# Mutating a minibinder against an Actinomycetes carrier domain

The target is a carrier domain-containing protein from Actinomycetes.

Target sequence: MVVRERLAAMVATASDGAVTAKEALAATVPLSALGVTSLAQMRLIDAVETEFGVEIDLSGEGFDLLDDLDALERYIAASGRSGS

Starting minibinder: SHFVRKLLKYLQRKLKETQAQGNSPEIRRKVEILRLMIKLAKRLIRKLEEARGDEARAREAFNAYMTKINMLTAEMN

Backbone model:
């Protein structure tokens, strides 16, 4: 499974279906504008950190990463490789 | 970090009190939100310790993490 597709599924789960995986994959606006609440954002952070073994820092890029699956995917890839 | 450590203790006490109220869907949601706020407070304490001596970095971390904690508080209520 492509990581981006997995992240989209995680958004759907974190938002209790308020934003579907299809909507997240097709988004041309920030995910928060589609209805991803702060609770959903924190659920997403927790799920991503658990699954991929990364830490998302809210004071750095963290807020922006939660709105953009491609940015989040790149962050995960960069974080996993730097820990080798 | 004295303020954030007091906040952490408050949130931990609030979690225990909320858990004692039952296990309804509403209570489980509040418990989940409190656990997320506690995670954020713990991480903020670490970020502030890492930023010791760097006021701009400390302020950035404080603002970002407290903003999210406050938004979660509003969603819980």
């Amino acid at each position: 499974m492509v990581v981006r597709e997995r992240l989209a599924a995680m958004v759907a789960t974190a938002s209790d279906g308020a934003v579907t995986a299809k909507e997240a994959l097709a988004a041309t606006v920030p995910l928060s504008a589609l209805g991803v609440t702060s609770l959903a954002q924190m659920r997403l952070i927790d799920a991503v950190e658990t699954e991929f073994g990364v830490e998302i820092d809210l004071s750095g890029e963290g807020f922006d990463l939660l709105d953009d699956l491609d940015a989040l995917e790149r962050y995960i890839a960069a974080s996993g490789r730097s820990g080798s | 970090s004295h303020f954030v450590r007091k906040l952490l203790k408050y949130l931990q006490r609030k979690l225990k009190e909320t858990q004692a109220q039952g296990n309804s869907p509403e209570i489980r949601r509040k418990v989940e939100i409190l656990r997320l706020m506690i995670k954020l407070a713990k991480r903020l304490i670490r970020k502030l310790e890492e930023a010791r001596g760097d006021e701009a970095r400390a302020r950035e971390a404080f603002n970002a993490y407290m903003t999210k904690i406050n938004m979660l508080t509003a969603e819980m209520n």

All structures and binding outcomes described here are computed predictions, not measurements.

## Mutant 1

With the starting design as the baseline, what does M71→T/E75→W do in binder helix 3?

Result: The mutant ranks far lower, with no reliable placement on the target. Binder M71 only grazes target S38, but E75 hydrogen-bonds to the backbone of target S38 and L39. Tryptophan cannot accept those bonds, which may contribute.

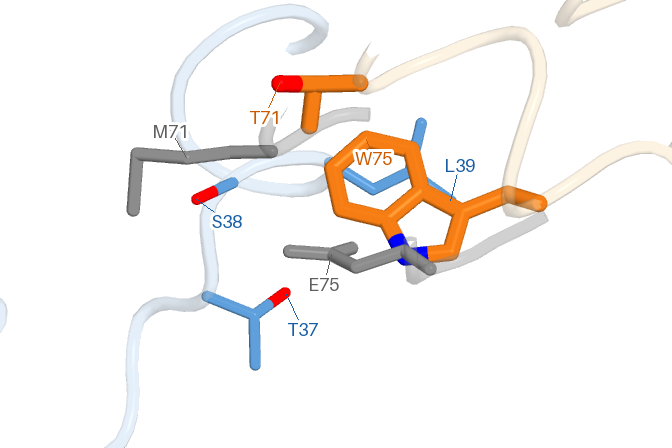
M71→T/E75→W beside target T37, S38 and L39, with old side chains gray, new ones orange and target residues blue. In every panel, a dashed line is a polar contact in that particular model; the text follows the consensus of the predictions, so the two can differ.

## Mutant 2

How does K39→H/E60→T, spanning helices 2 and 3, compare?

Result: It is predicted to destabilize the complex severely, and no convincing binding mode emerges. Baseline K39 forms salt bridges with target D46 and E49, while E60 rests against target S59. Histidine, shorter and mostly neutral, probably suits that acidic patch less well than lysine.

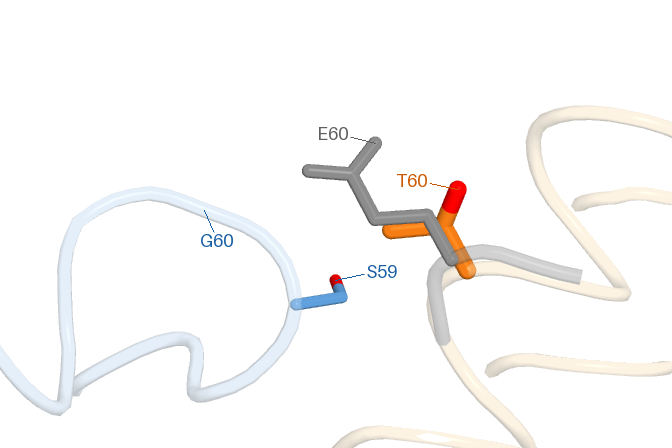
E60→T near target S59 and G60.

## Mutant 3

What follows from E32→W/R43→K in helix 2?

Result: The design ranks far lower, and its docking is uncertain. Binder E32 pairs with target R43, a salt bridge tryptophan cannot make. The binder's own R43 pairs with target E49, touches E55 and hydrogen-bonds to the I56 backbone. Lysine keeps the charge but may lack the reach.

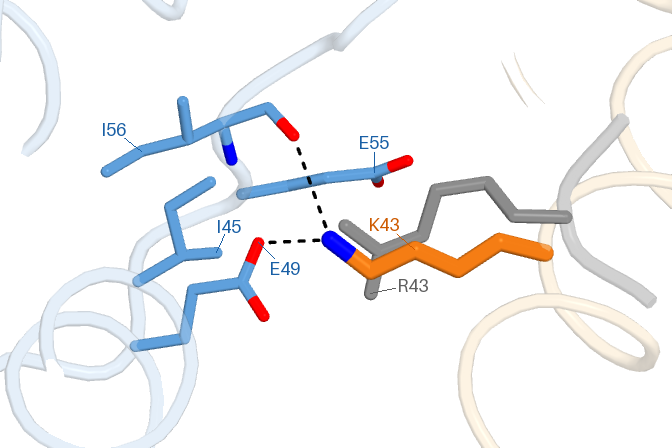
R43→K with target I45, E49, E55 and I56.

## Mutant 4

How does helix 3 respond to L72→A/E75→R?

Result: Strong destabilization is predicted, without a dependable bound arrangement. Binder L72 lies against target S38, L39 and M42, a surface alanine would cover poorly. Arginine also removes the binder carboxylate that bonds to the target backbone at S38 and L39. Either change could be responsible.

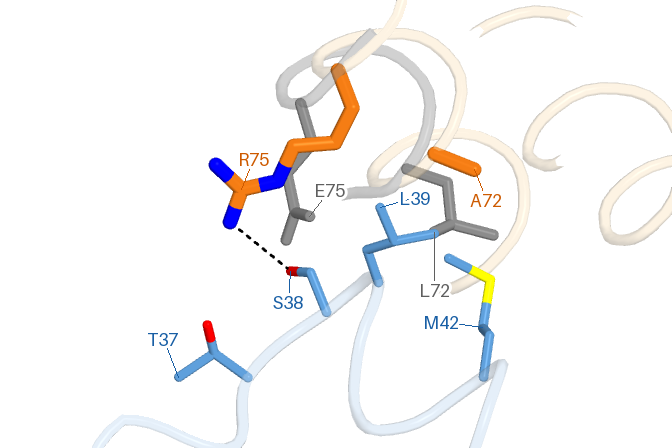
L72→A/E75→R beside target T37, S38, L39 and M42.

## Mutant 5

What is the effect of Y65→W/E75→A in helix 3?

Result: It ranks lower. Baseline Y65 hydrogen-bonds to target D57 and the L58 backbone, and E75 holds target S38 and L39, but neither replacement keeps a lasting contact. The binder shifts, its L36 and L40 leaving target M42 while its K68 pairs with target E49. The lost hydrogen bonds may help position the helices.

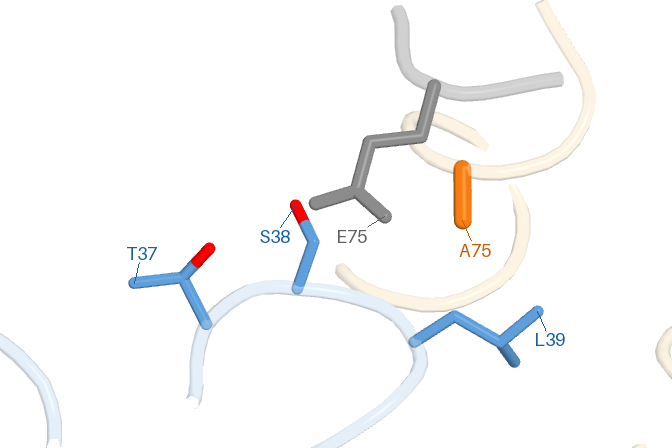
E75→A next to target T37, S38 and L39.

## Mutant 6

Where does E60→S/K68→M, also in helix 3, rank?

Result: It ranks far higher and becomes the baseline. Binder M68 gives up lysine's hydrogen bonds to target S38 and Q41 but still nestles against M42, L58 and F63. Binder S60 hydrogen-bonds to the backbone of target S59, a residue glutamate only leaned on, and binder E75 gains packing against target L39. Removing a charge from a hydrophobic patch plausibly helps, as may the new bond, but their contributions cannot be separated.

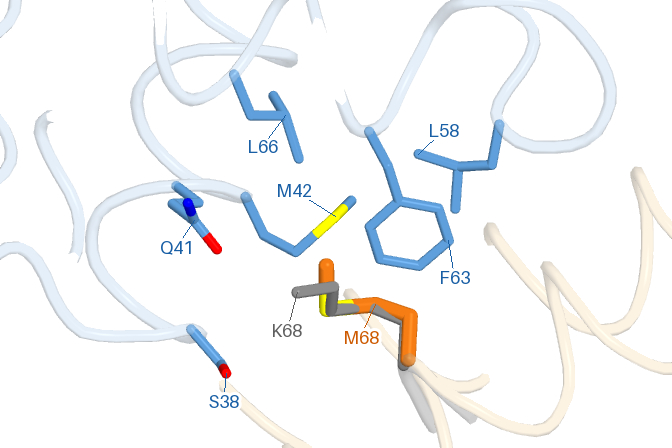
K68→M among target S38, Q41, M42, L58, F63 and L66.

## Mutant 7

What does F3→Y/E26→S do in helices 1 and 2?

Result: The ranking is essentially unchanged, and the baseline stays. Neither position has a persistent target contact before or after mutation, which probably explains the tolerance.

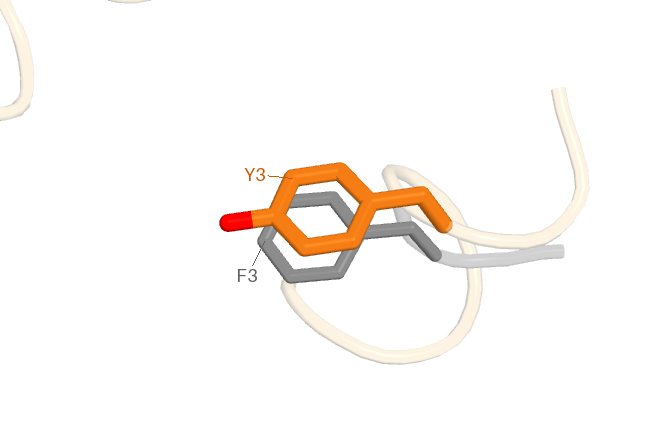
F3→Y, with no target residue near enough to draw.

## Mutant 8

How does L36→R/A64→F fare across helices 2 and 3?

Result: The pair is predicted to destabilize the complex greatly. Binder L36 packs against target M42, whereas arginine lies beside target R43 and may be repelled by it. Binder F64 keeps alanine's contacts with target L58 and F63 but trades S59 for G62. Elsewhere, binder K39 loses its salt bridge to target E49, and Y65 its hydrogen bond to target D57.

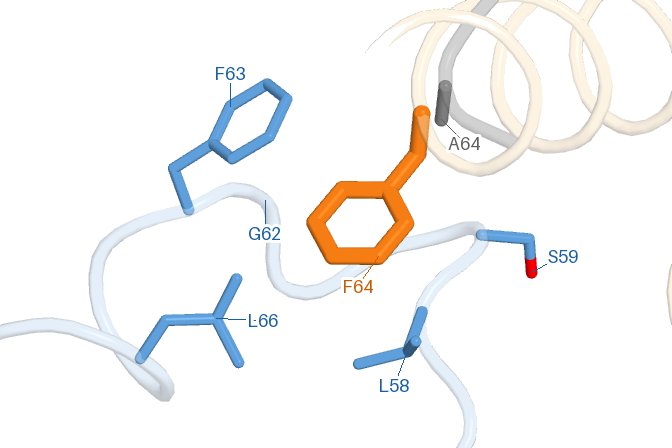
A64→F with target L58, S59, G62, F63 and L66.

## Mutant 9

What happens with R43→E/E75→D in helices 2 and 3?

Result: This mutant ranks far below the baseline. Reversing the charge of binder R43 removes its salt bridge to target E49 and its contact with E55. Binder D75 stays acidic yet only brushes target T37, S38 and L39, suggesting that aspartate is too short to make glutamate's hydrogen bonds.

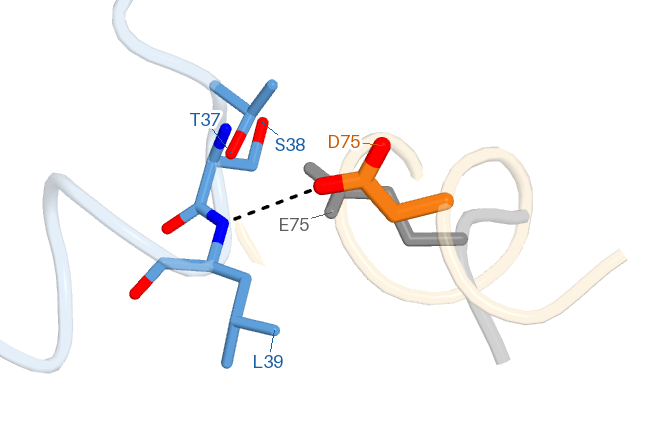
E75→D near target T37, S38 and L39.

## Mutant 10

How does binder helix 2 respond to R46→K/E49→K?

Result: Predicted stability stays about level, and neither mutation is kept. Binder K46 loses arginine's salt bridge to target E55, while binder position 49 has no regular contact either way. That bridge seems dispensable, perhaps because binder K47 also pairs with target E55.

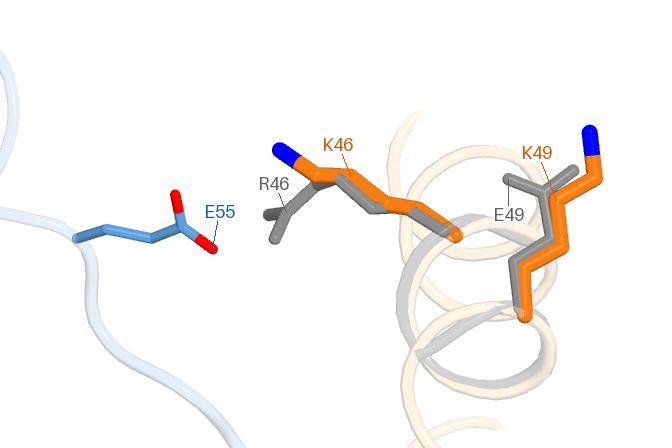
R46→K/E49→K with target E55.

## Mutant 11

What comes of Y65→L/M68→Y in helix 3?

Result: The design ranks lower. Binder L65 still touches target L58 but lacks tyrosine's hydrogen bonds to D57 and the L58 backbone. Binder Y68 retains methionine's hydrophobic partners and itself bonds to that backbone. This apparently fails to offset the losses, which include the salt bridge from binder K47 to target D57.

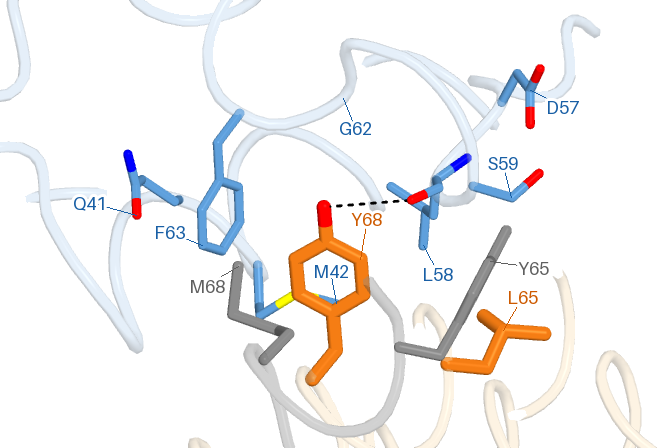
Y65→L/M68→Y among target residues including M42, D57, L58 and F63.

## Mutant 12

How does L40→R/L72→V, in helices 2 and 3, affect the complex?

Result: It is predicted to destabilize it sharply, leaving the binder's position unresolved. Both baseline leucines contact target M42, and L72 also covers target S38 and L39. Arginine would bring charge to a largely nonpolar surface, and the shorter valine may leave a gap.

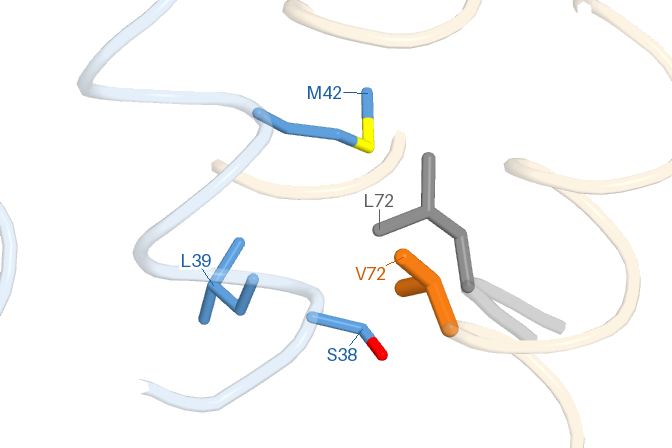
L72→V beside target S38, L39 and M42.

## Mutant 13

Where does E32→L/R43→V in helix 2 rank?

Result: It ranks far lower. Binder L32 packs against target L39 and R43 but forfeits glutamate's salt bridge to that arginine. Binder V43 no longer reaches target E49 or E55. Nonpolar side chains appear to be poor substitutes for this set of charge pairs.

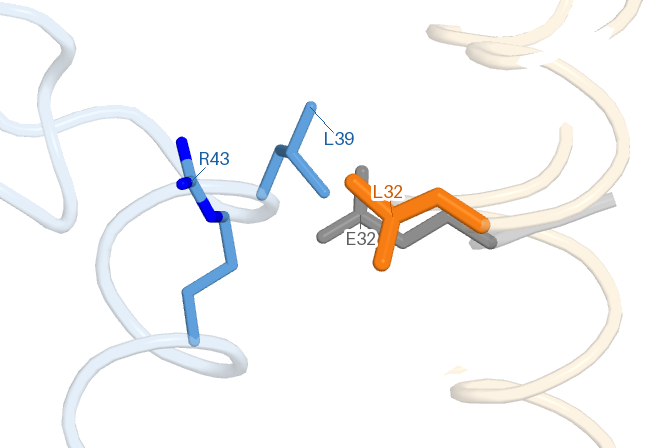
E32→L with target L39 and R43.

## Mutant 14

What does P25→A/Y65→D do in helices 2 and 3?

Result: The mutations are predicted to destabilize the complex. Binder position 25 makes no sustained contact in either form. Binder D65 loses tyrosine's hydrogen bonds and packing and sits near the similarly negative target D57, so repulsion is a plausible contributor. Binder K47 also loses its salt bridge to target E55.

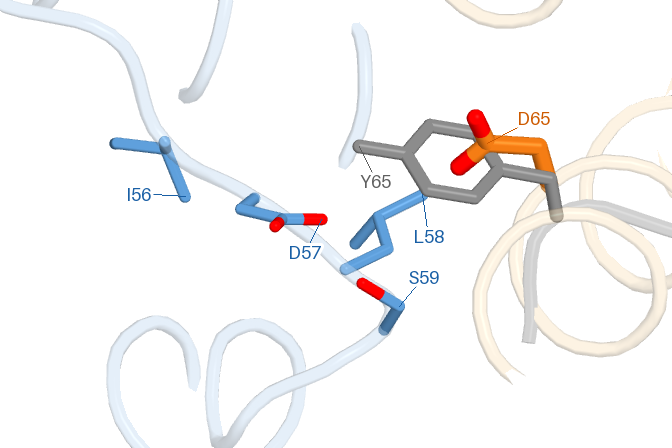
Y65→D near target I56, D57, L58 and S59.

## Mutant 15

How does F3→Y/L36→Y fare in helices 1 and 2?

Result: It is predicted to stabilize the complex greatly and becomes the baseline. Where binder L36 contacts only target M42, tyrosine spreads across L39, M42, R43 and D46. New hydrogen bonds join the binder's M71 backbone to target S38 and its E75 to target T37. F3→Y stays out of the interface and was part of the neutral mutant 7, so the gain probably comes from Y36, whose ring and hydroxyl suit a boundary between nonpolar and charged residues.

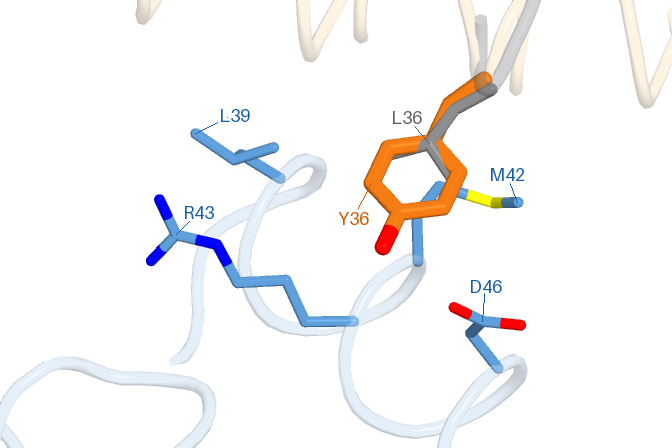
L36→Y against target L39, M42, R43 and D46.

## Mutant 16

What follows from L40→I/E75→F in helices 2 and 3?

Result: The mutant ranks far lower. Binder I40 loses leucine's contact with target M42 and merely skims L58. Binder F75 lies against target S38 and L39 without glutamate's hydrogen bonds, and Y36 slips away from target L39 and R43. Altered branching, lost polar anchoring or both may unsettle the fit.

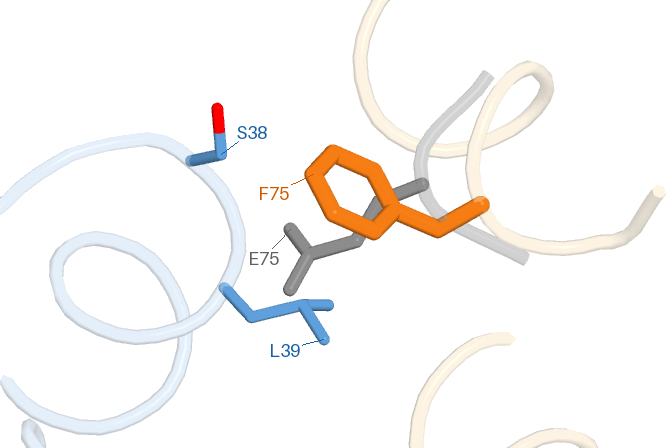
E75→F beside target S38 and L39, with the old binder superimposed on the new pose.

## Mutant 17

How does K39→Y/A64→M, on the same helices, compare?

Result: Severe destabilization is predicted, and no trustworthy arrangement appears. Tyrosine cannot replace the salt bridge from binder K39 to target D46. Binder A64 sits against target L58 and S59, where methionine may crowd the loop.

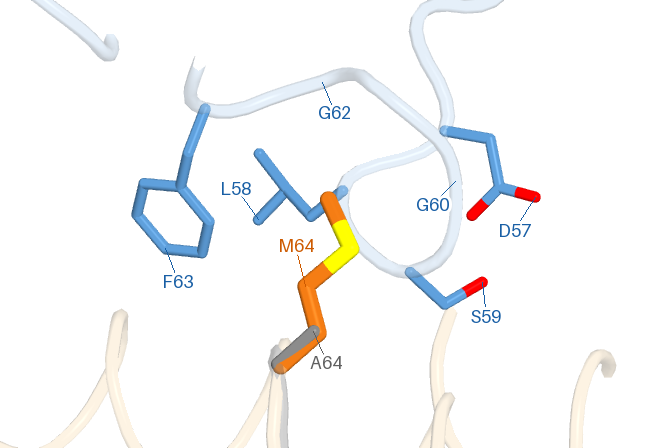
A64→M near target L58, S59 and F63, with the mutant overlaid on the baseline's pose.

## Mutant 18

What is the effect of Y36→R/Y65→H in helices 2 and 3?

Result: It ranks below the baseline. Binder R36 gains a salt bridge to target D46 and still contacts M42 and R43, but loses L39. Binder H65 touches target L58 without tyrosine's hydrogen bonds, and bonds from binder M71 and E75 to target S38 are lost too. The added charge pair seems insufficient compensation.

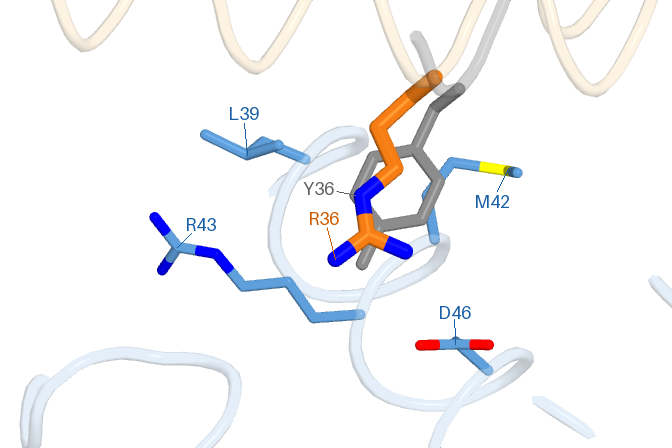
Y36→R with target L39, M42, R43 and D46.

## Mutant 19

What happens with E32→K/A64→Y in helices 2 and 3?

Result: The pair is predicted to destabilize the complex. Binder K32 loses glutamate's contact with target L39 and its salt bridge to R43, as expected of a charge reversal. Binder Y64 adds target F63 to its partners L58 and S59, but binder S60 loses its bond to the target S59 backbone, possibly through crowding.

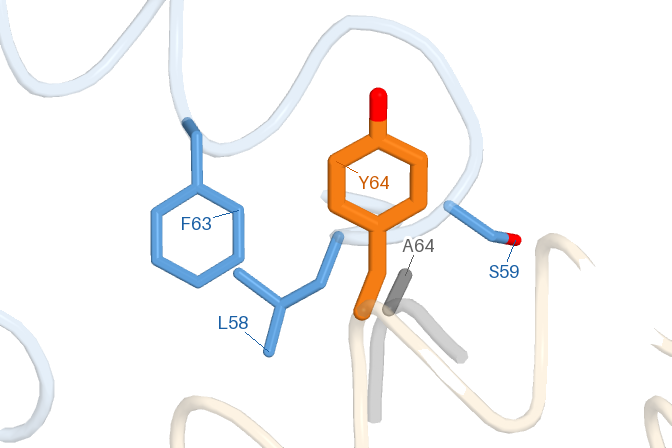
A64→Y beside target L58, S59 and F63.

## The final design

The best design is mutant 15, which carries F3→Y/L36→Y/E60→S/K68→M. It ranks far higher than the start and has a confidently predicted interface.

Final sequence: SHYVRKLLKYLQRKLKETQAQGNSPEIRRKVEILRYMIKLAKRLIRKLEEARGDEARARSAFNAYMTMINMLTAEMN

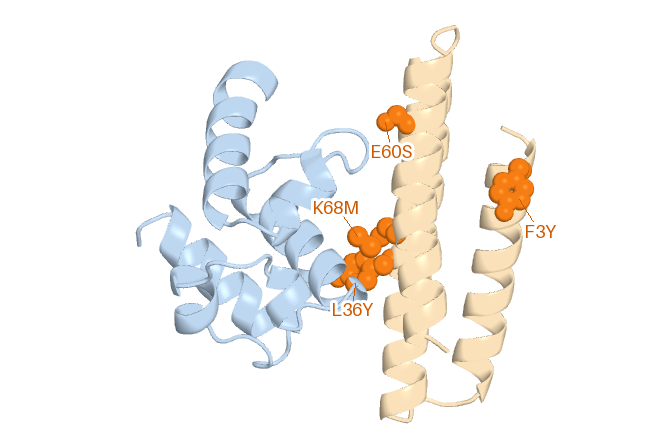
The final complex, with the target pale blue, the binder pale orange and side chains that differ from the start as orange spheres.

## What this target wants

The predictions favor uncharged packing over target L39, M42, L58 and F63, supplied by binder I33, Y36 and L40 on helix 2 and M68 and L72 on helix 3. Tyrosine at 36 has the clearest support, while methionine at 68 is favored together with serine at 60. Because mutations come in pairs, each single-position preference is an inference.

Around that core, the favored designs match charges: binder E32 faces target R43, and binder K39, R43 and K47 face acidic target D46, E49, E55 and D57. They also keep hydrogen-bonding anchors, with binder Y65 at target D57 and L58, and binder E75 at target T37, S38 and L39. Binder positions 3, 26, 46 and 49 appear tolerant.

On the binder, the predictions discourage removing or reversing the matched charges, putting arginine at 36 or 40, shortening L72, enlarging A64, or replacing Y65 or E75. Even R43→K, L40→I and E75→D occur only in mutants that rank far lower, so reach and shape seem to matter alongside chemical class.